# Designing a minibinder for a Blastopirellula carboxypeptidase regulatory-like domain-containing protein

The target is a carboxypeptidase regulatory-like domain-containing protein from Blastopirellula.

Target sequence: MKRSLPYYLSTLLLLTGCSSYASQIETIAVQGIVQMEGKPVENVEVAFLSEDLPMAFGITDAEGKYELATRRYGKGASPGDYTAKIYMTDKTAIGGTGRKVRIPKVYSEKGVAAVTVDADSGSQFDFDLVSKPPRKPKDWNEQEGEQ

Starting binder: SEAIRRLNREFYRLLGELGRMFRAAAERPDSEESRRRKAEIGAARSALKDVHDDLFEAIEAAEQ

The two are predicted to dock like this:
Amino acid sequence: MKRSLPYYLSTLLLLTGCSSYASQIETIAVQGIVQMEGKPVENVEVAFLSEDLPMAFGITDAEGKYELATRRYGKGASPGDYTAKIYMTDKTAIGGTGRKVRIPKVYSEKGVAAVTVDADSGSQFDFDLVSKPPRKPKDWNEQEGEQ
Amino acid sequence: SEAIRRLNREFYRLLGELGRMFRAAAERPDSEESRRRKAEIGAARSALKDVHDDLFEAIEAAEQ
């Protein structure tokens, strides 16, 4: 008569029940390239920031390539809408050259783009930055109805 | 949820502050002090992400 076996099974079920919450977030692989005026930018942080979703981050390599990860939920980002922002690091450079490059503050303060992550059309996002983004005070607010 | 939106707005604010601090440190002449300052800001940014992820997960679990 093996009465102790049911207790082990019950304990195991409790442990598995606790872990099920951690597996509910779905992510989609998201990658892309960051360039500055056509040249790859190495060692910048790409951040996809959402008001109501987990956030995802990636670091560019020597070819300017990044892959996002959502720290607690794995590679990629959850489907939805994000503001993409670019943050410089101490090692930010033109890719493979070691020549440091300054990222204009607008890309970390306002962002580089609004993006939508979805399985059909939204898993590859390339950003081509410019060293002097438009920022005249009145022209910054962009008129509606243009073309 | 409103709790998540509030959490994420605060996280945005703090990421922005750390980004401005880093840029200011990076504009100074290279020195041991400036390198140490940039490393401290980097560590704070990483810690902020960890805290945010913990709170996000906790709020989501509570709202399930």

Every structure and binding effect described here is a computational prediction, not a measurement.

## Step 1: E60L

As long as E60L is included, the starting binder is predicted to bind far more weakly. The glutamate, late in the binder's second helix, only grazes the target's I25. With leucine there, the complex cannot be modelled reliably. So marginal a contact does not explain a loss this large, and the starting design remains the incumbent.

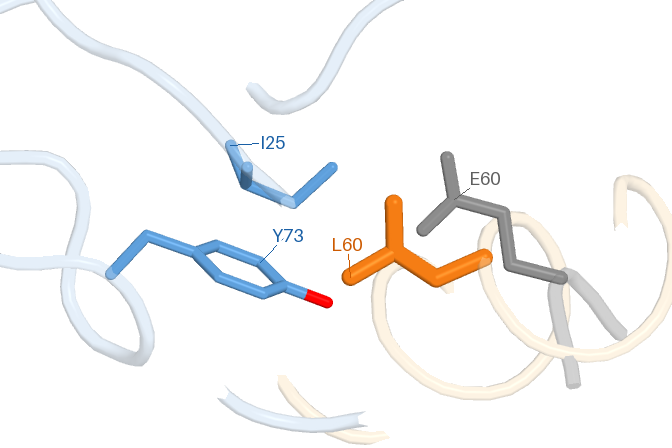
E60L laid onto the earlier design's pose near target I25 and Y73, with the old side chain gray, the new one orange and target residues blue. The close-ups each come from a single predicted structure, whose polar contacts are dashed; only those that persist from model to model count as bonds in the text.

## Step 2: R23Q

What R23Q does to predicted binding is leave it about as it is. The arginine, in the binder's first helix, lies against target K105, hydrogen-bonds to S108 and forms a salt bridge with E109. Glutamine keeps the K105 contact and trades the others for a hydrogen bond to the target's I103 backbone. A neutral polar side chain apparently serves as well as a charged one, and the incumbent stays.

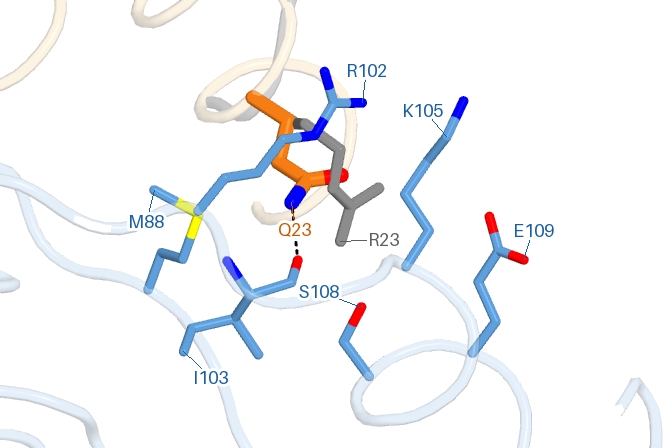
R23Q with target R102, I103, K105, S108 and E109.

## Step 3: A26L and K38R

Relative to the incumbent, A26L with K38R seems to favor complex formation in the prediction. In the first helix, A26 hardly reaches target M88, whereas leucine rests against it and gains a backbone hydrogen bond to target R102. In the second helix, arginine keeps the lysine's packing and salt bridge with target D90. Better nonpolar contact with the methionine is a plausible source of the gain, but neither edit is tested alone. Both carry forward in the new incumbent.

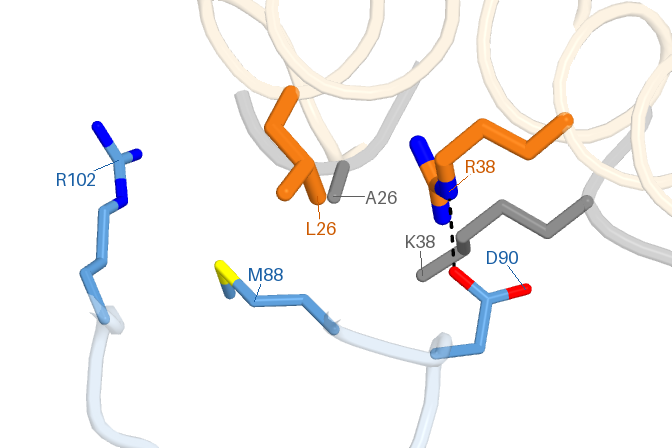
A26L and K38R with target M88, D90 and R102.

## Step 4: N8Q and H52K

The variant with N8Q and H52K has far lower predicted affinity than the incumbent. N8, in the binder's first helix, hydrogen-bonds to the backbone of target S50, E51 and L53, while binder H52, in the second, sits against target M55. The variant has no dependable placement on the target. Glutamine may be too long for asparagine's bonding geometry, or lysine's charge may be unwelcome beside the methionine. The causes cannot be separated, and both edits are dropped.

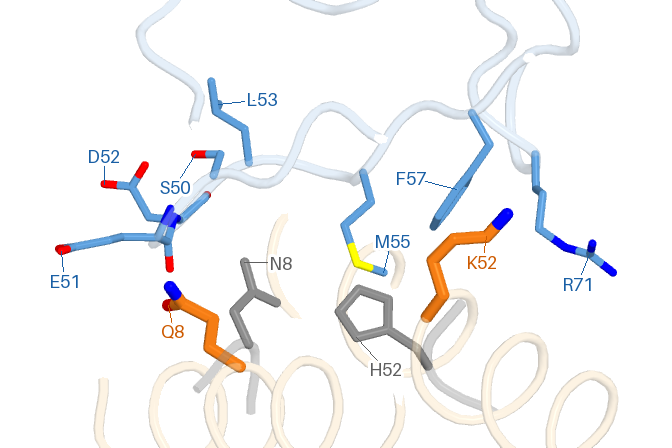
N8Q and H52K laid onto the earlier design's pose near target S50, E51, L53 and M55.

## Step 5: Y12G and L26E

With Y12G and L26E, the binder is expected to bind about as strongly as the incumbent. Glycine gives up the first-helix tyrosine's packing against target L49, S50 and M55 and its hydrogen bond to the S50 backbone. Glutamate exchanges the leucine's contacts for a salt bridge with target R102. Meanwhile binder N8 meets target M55, and binder L15 meets target L49 and F57, which may help make up for the missing ring. Neither edit is kept.

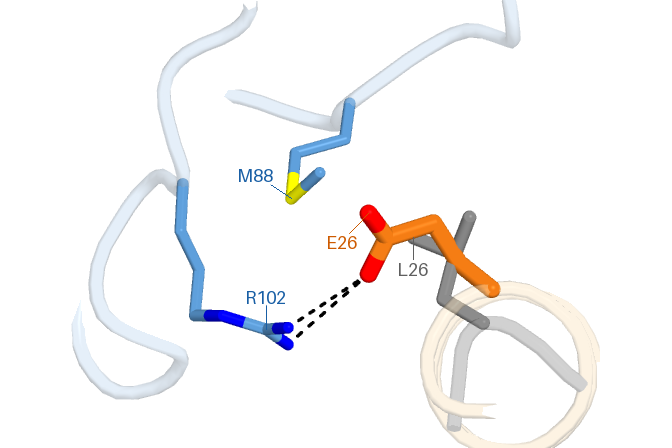
L26E with target M88 and R102.

## Step 6: F22Y

With F22Y included, the binder should track the incumbent closely in predicted binding. The phenylalanine in its first helix covers the target loop at M88, T89 and D90. Tyrosine stays against T89 and hydrogen-bonds to both the backbone and side chain of D90, but leaves M88. Polar bonding seems to compensate for the lost packing without exceeding it, so F22 stays.

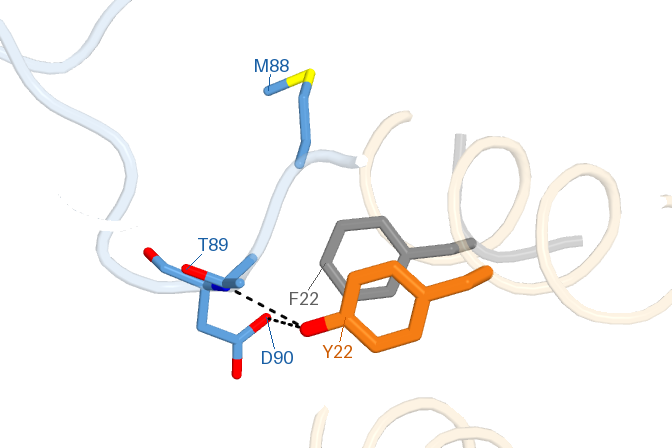
F22Y with target M88, T89 and D90.

## Step 7: D53E

What D53E does to modelled binding is very little. The aspartate, in the binder's second helix, already forms a salt bridge with target R71 and a backbone hydrogen bond with R72. The longer glutamate keeps that bridge, lies along both arginines and bonds to their backbone. Either acid appears to suit this positively charged loop, and the incumbent is unchanged.

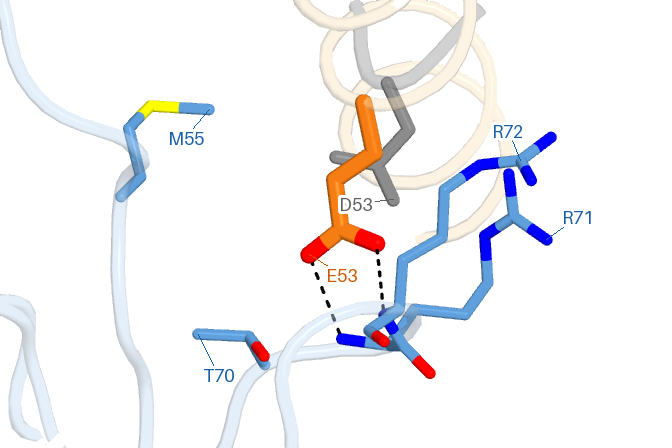
D53E with target M55, T70, R71 and R72.

## Step 8: F11L and F22Q

Relative to the incumbent, F11L with F22Q is predicted to disfavor complex formation. Both sit in the first helix. F11 has no persistent target contact in the incumbent, and leucine there reaches target M55. Glutamine at 22, however, only brushes target M88 and D90, where the ring covered the loop. Losing that broad surface is the likelier cause, though the pairing leaves it unproven. Neither edit goes forward.

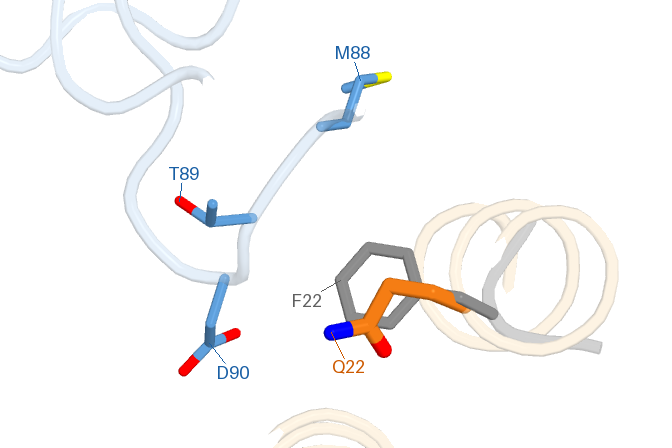
F22Q with target M88, T89 and D90.

## Step 9: K49L and H52W

The variant with K49L and H52W has a predicted affinity similar to the incumbent's. In the second helix, leucine loses the lysine's salt bridge with target E45, keeps contact with target F57 and R71, and adds M55. Tryptophan extends the histidine's contact from target M55 to P54. Elsewhere, binder F22 leaves target M88 and binder R45 leaves target Y87, perhaps offsetting the added packing. The incumbent stands.

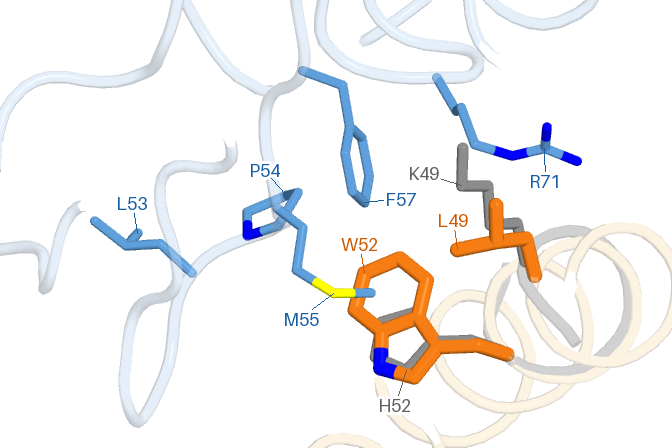
K49L and H52W, with the old binder laid onto the new pose, near target P54, M55, F57 and R71.

## Step 10: G19H

With G19H, the binder is computed to bind more strongly than the incumbent. The glycine in the first helix offers the target no lasting contact. Histidine reaches target Y87, M88 and S108 and hydrogen-bonds to the M88 backbone. A ring that can both pack and bond seems well matched to this partly polar space, and replacing glycine may also steady the helix. G19H joins A26L and K38R in the new incumbent.

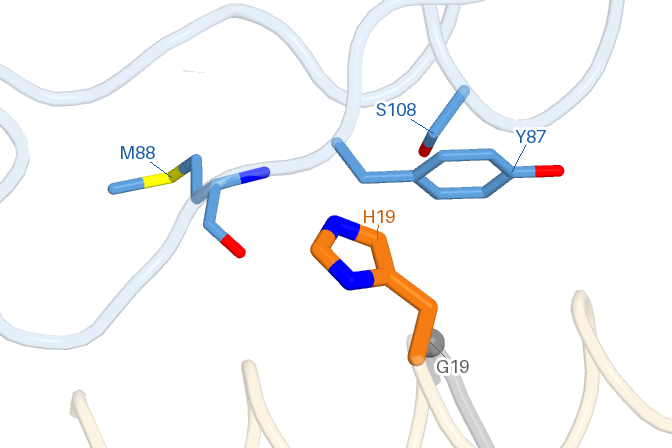
G19H with target Y87, M88 and S108.

## Step 11: K49M

As long as K49M is included, the binder is expected to outbind the incumbent. The lysine forms a salt bridge with target E45 and leans on F57. Methionine gives up the bridge and lies against both F57 and R71. A flexible, uncharged chain may fit better between an aromatic ring and a positive arginine. Removing the charge may not be the whole story, since leucine brought no gain when paired with H52W on an earlier incumbent. K49M is carried forward.

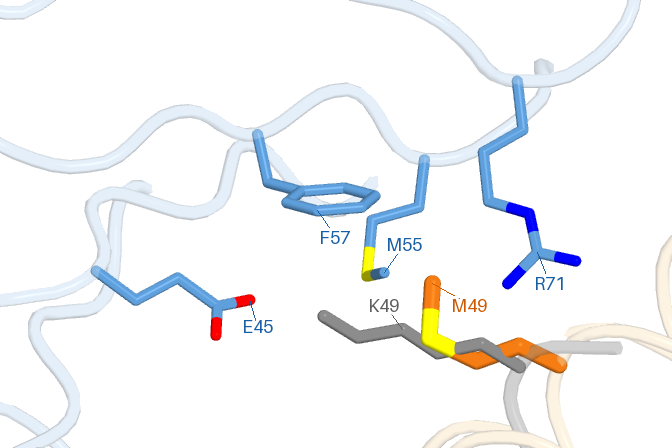
K49M with target E45, M55, F57 and R71.

## Step 12: M49H and D54R

What M49H and D54R do to predicted binding is weaken it sharply. Histidine loses the methionine's packing against target F57 and only skims R71 and L14. Arginine at binder position 54, also in the second helix, loses the aspartate's salt bridge with target R72 and finds no steady partner. The binder moves, with its Y12 and L15 leaving target M55. Charge reversal beside the arginine loop and poorer packing could each contribute. Both edits are discarded.

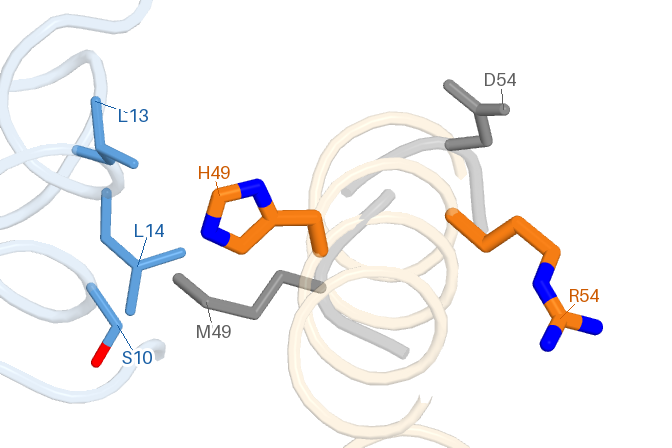
M49H and D54R, with the old binder laid onto the new pose, near target S10, L13 and L14.

## Step 13: R45M

Relative to the incumbent, R45M seems to leave modelled complex formation unaffected. The arginine in the binder's second helix forms a salt bridge with target E45, while methionine makes no sustained contact. That bridge appears to contribute little, as is common for charge pairs open to water. The incumbent keeps R45.

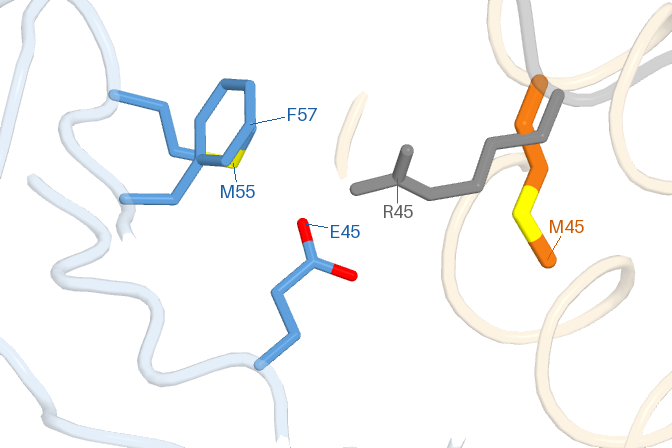
R45M with target E45, M55 and F57.

## Step 14: S46N

The S46N variant has about the same predicted affinity as the incumbent. The serine, in the second helix, does not consistently touch the target, and asparagine only just reaches target R71. Swapping small polar residues at this fringe position seems to matter little, and the edit is not kept.

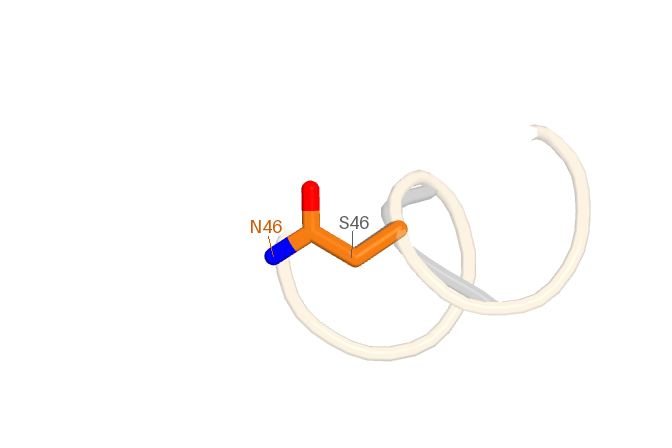
S46N, with no target residue close enough to be drawn.

## Step 15: E33A and E60L

With E33A and E60L, the binder is predicted to bind about as strongly as the incumbent. Both lie in the second helix. Position 33 has no regular target contact with either residue, while leucine at 60 settles against target Q24 and I25, which glutamate only grazed. E60L alone was very costly in the starting design, so its effect appears to depend on the rest of the sequence. The contacts do not show whether E33A or the accumulated edits make the difference. The incumbent stays.

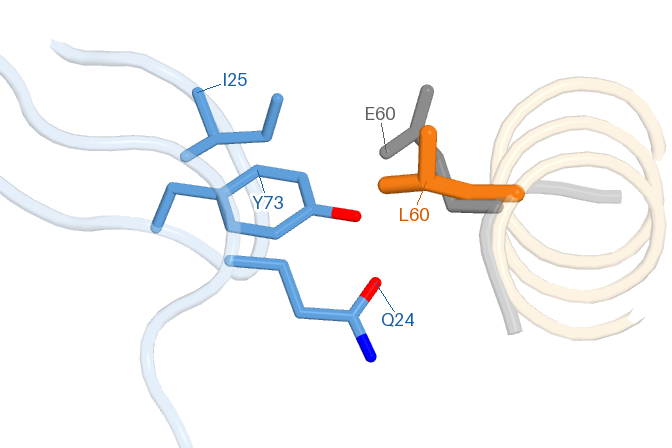
E60L with target Q24, I25 and Y73.

## Step 16: L15G

As long as L15G is included, the binder is expected to underperform the incumbent by a wide margin. The leucine, midway along the first helix, rests on target M55, whereas glycine makes only a faint contact with target Y87. The binder sits differently, its I4 leaving target D52 and its N8 leaving target E51. The leucine probably helps seat the whole helix, and glycine may also loosen the helix itself. L15 is retained.

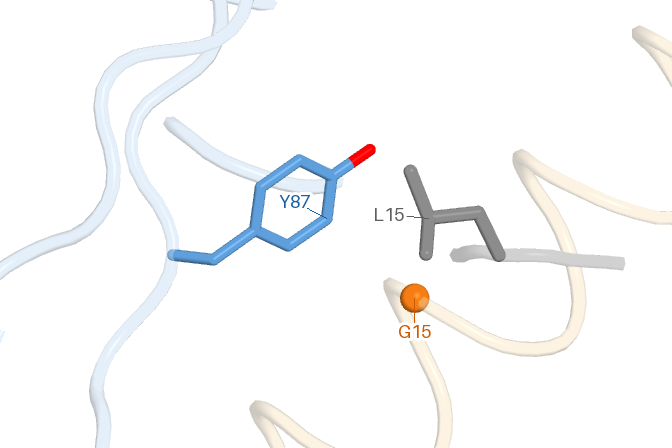
L15G, with the old binder laid onto the new pose, near target Y87.

## Step 17: L15N and R38N

What L15N and R38N do to computed binding is weaken it greatly. In the incumbent, L15 contacts target M55 and R38 forms a salt bridge with target D90. With asparagine at both positions, no trustworthy complex emerges. The result agrees with L15G in suggesting that position 15 needs nonpolar bulk, although the change at 38 may share the blame. Neither edit is adopted.

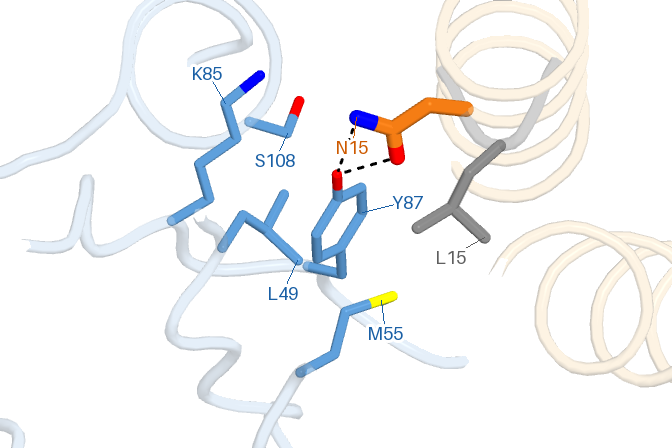
L15N laid onto the earlier design's pose near target L49, M55, K85, Y87 and S108.

## The final design

The best design overall comes from step 11 and carries G19H, A26L, K38R and K49M. It is predicted to bind far better than the start, with a confidently modelled interface.

Final binder: SEAIRRLNREFYRLLGELHRMFRAALERPDSEESRRRRAEIGAARSALMDVHDDLFEAIEAAEQ

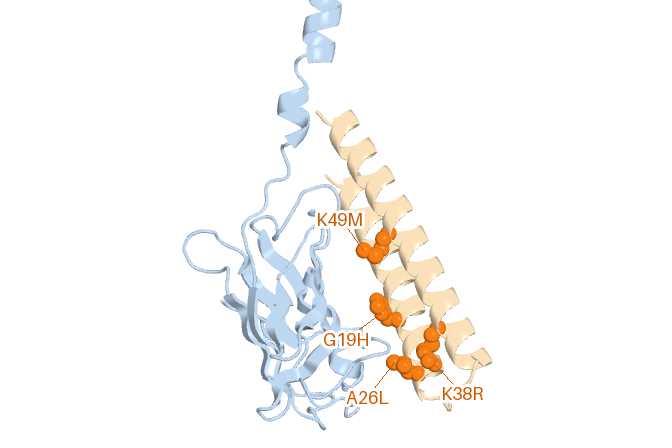
The final complex, with the target pale blue, the binder pale orange and side chains that differ from the start as orange spheres.

## What the target wants from a binder

The predictions favor nonpolar contact with target M55 and F57, supplied by leucine at binder position 15 and methionine at 49. Along the target's Y87 to D90 stretch, they favor histidine at binder position 19 and an aromatic ring, phenylalanine or tyrosine, at 22. Leucine at 26 against target M88 and arginine at 38 beside target D90 help as a pair, with their separate shares unknown.

Around this packing, the modelled complex has binder N8 bonding to the backbone of the target's S50 to L53 loop, and binder D50, D53, D54 and E57 pairing with target R71 and R72. The predictions favor preserving that asparagine and the acidic face, though the evidence comes from paired edits. There is more freedom at binder positions 23, 45 and 46, and either acid serves at 53. Even Y12 can be lost without predicted cost when L26E comes with it.

The clearest thing to avoid is stripping the side chain from binder position 15. The predictions also disfavor the pairs L15N with R38N, N8Q with H52K, M49H with D54R, and F11L with F22Q, and they make E60L a risk that depends on its background. Extra contacts alone often leave predicted binding unchanged. The clearest single-edit gains come from filling the space beside target Y87 and from placing a flexible nonpolar chain against target F57 and R71.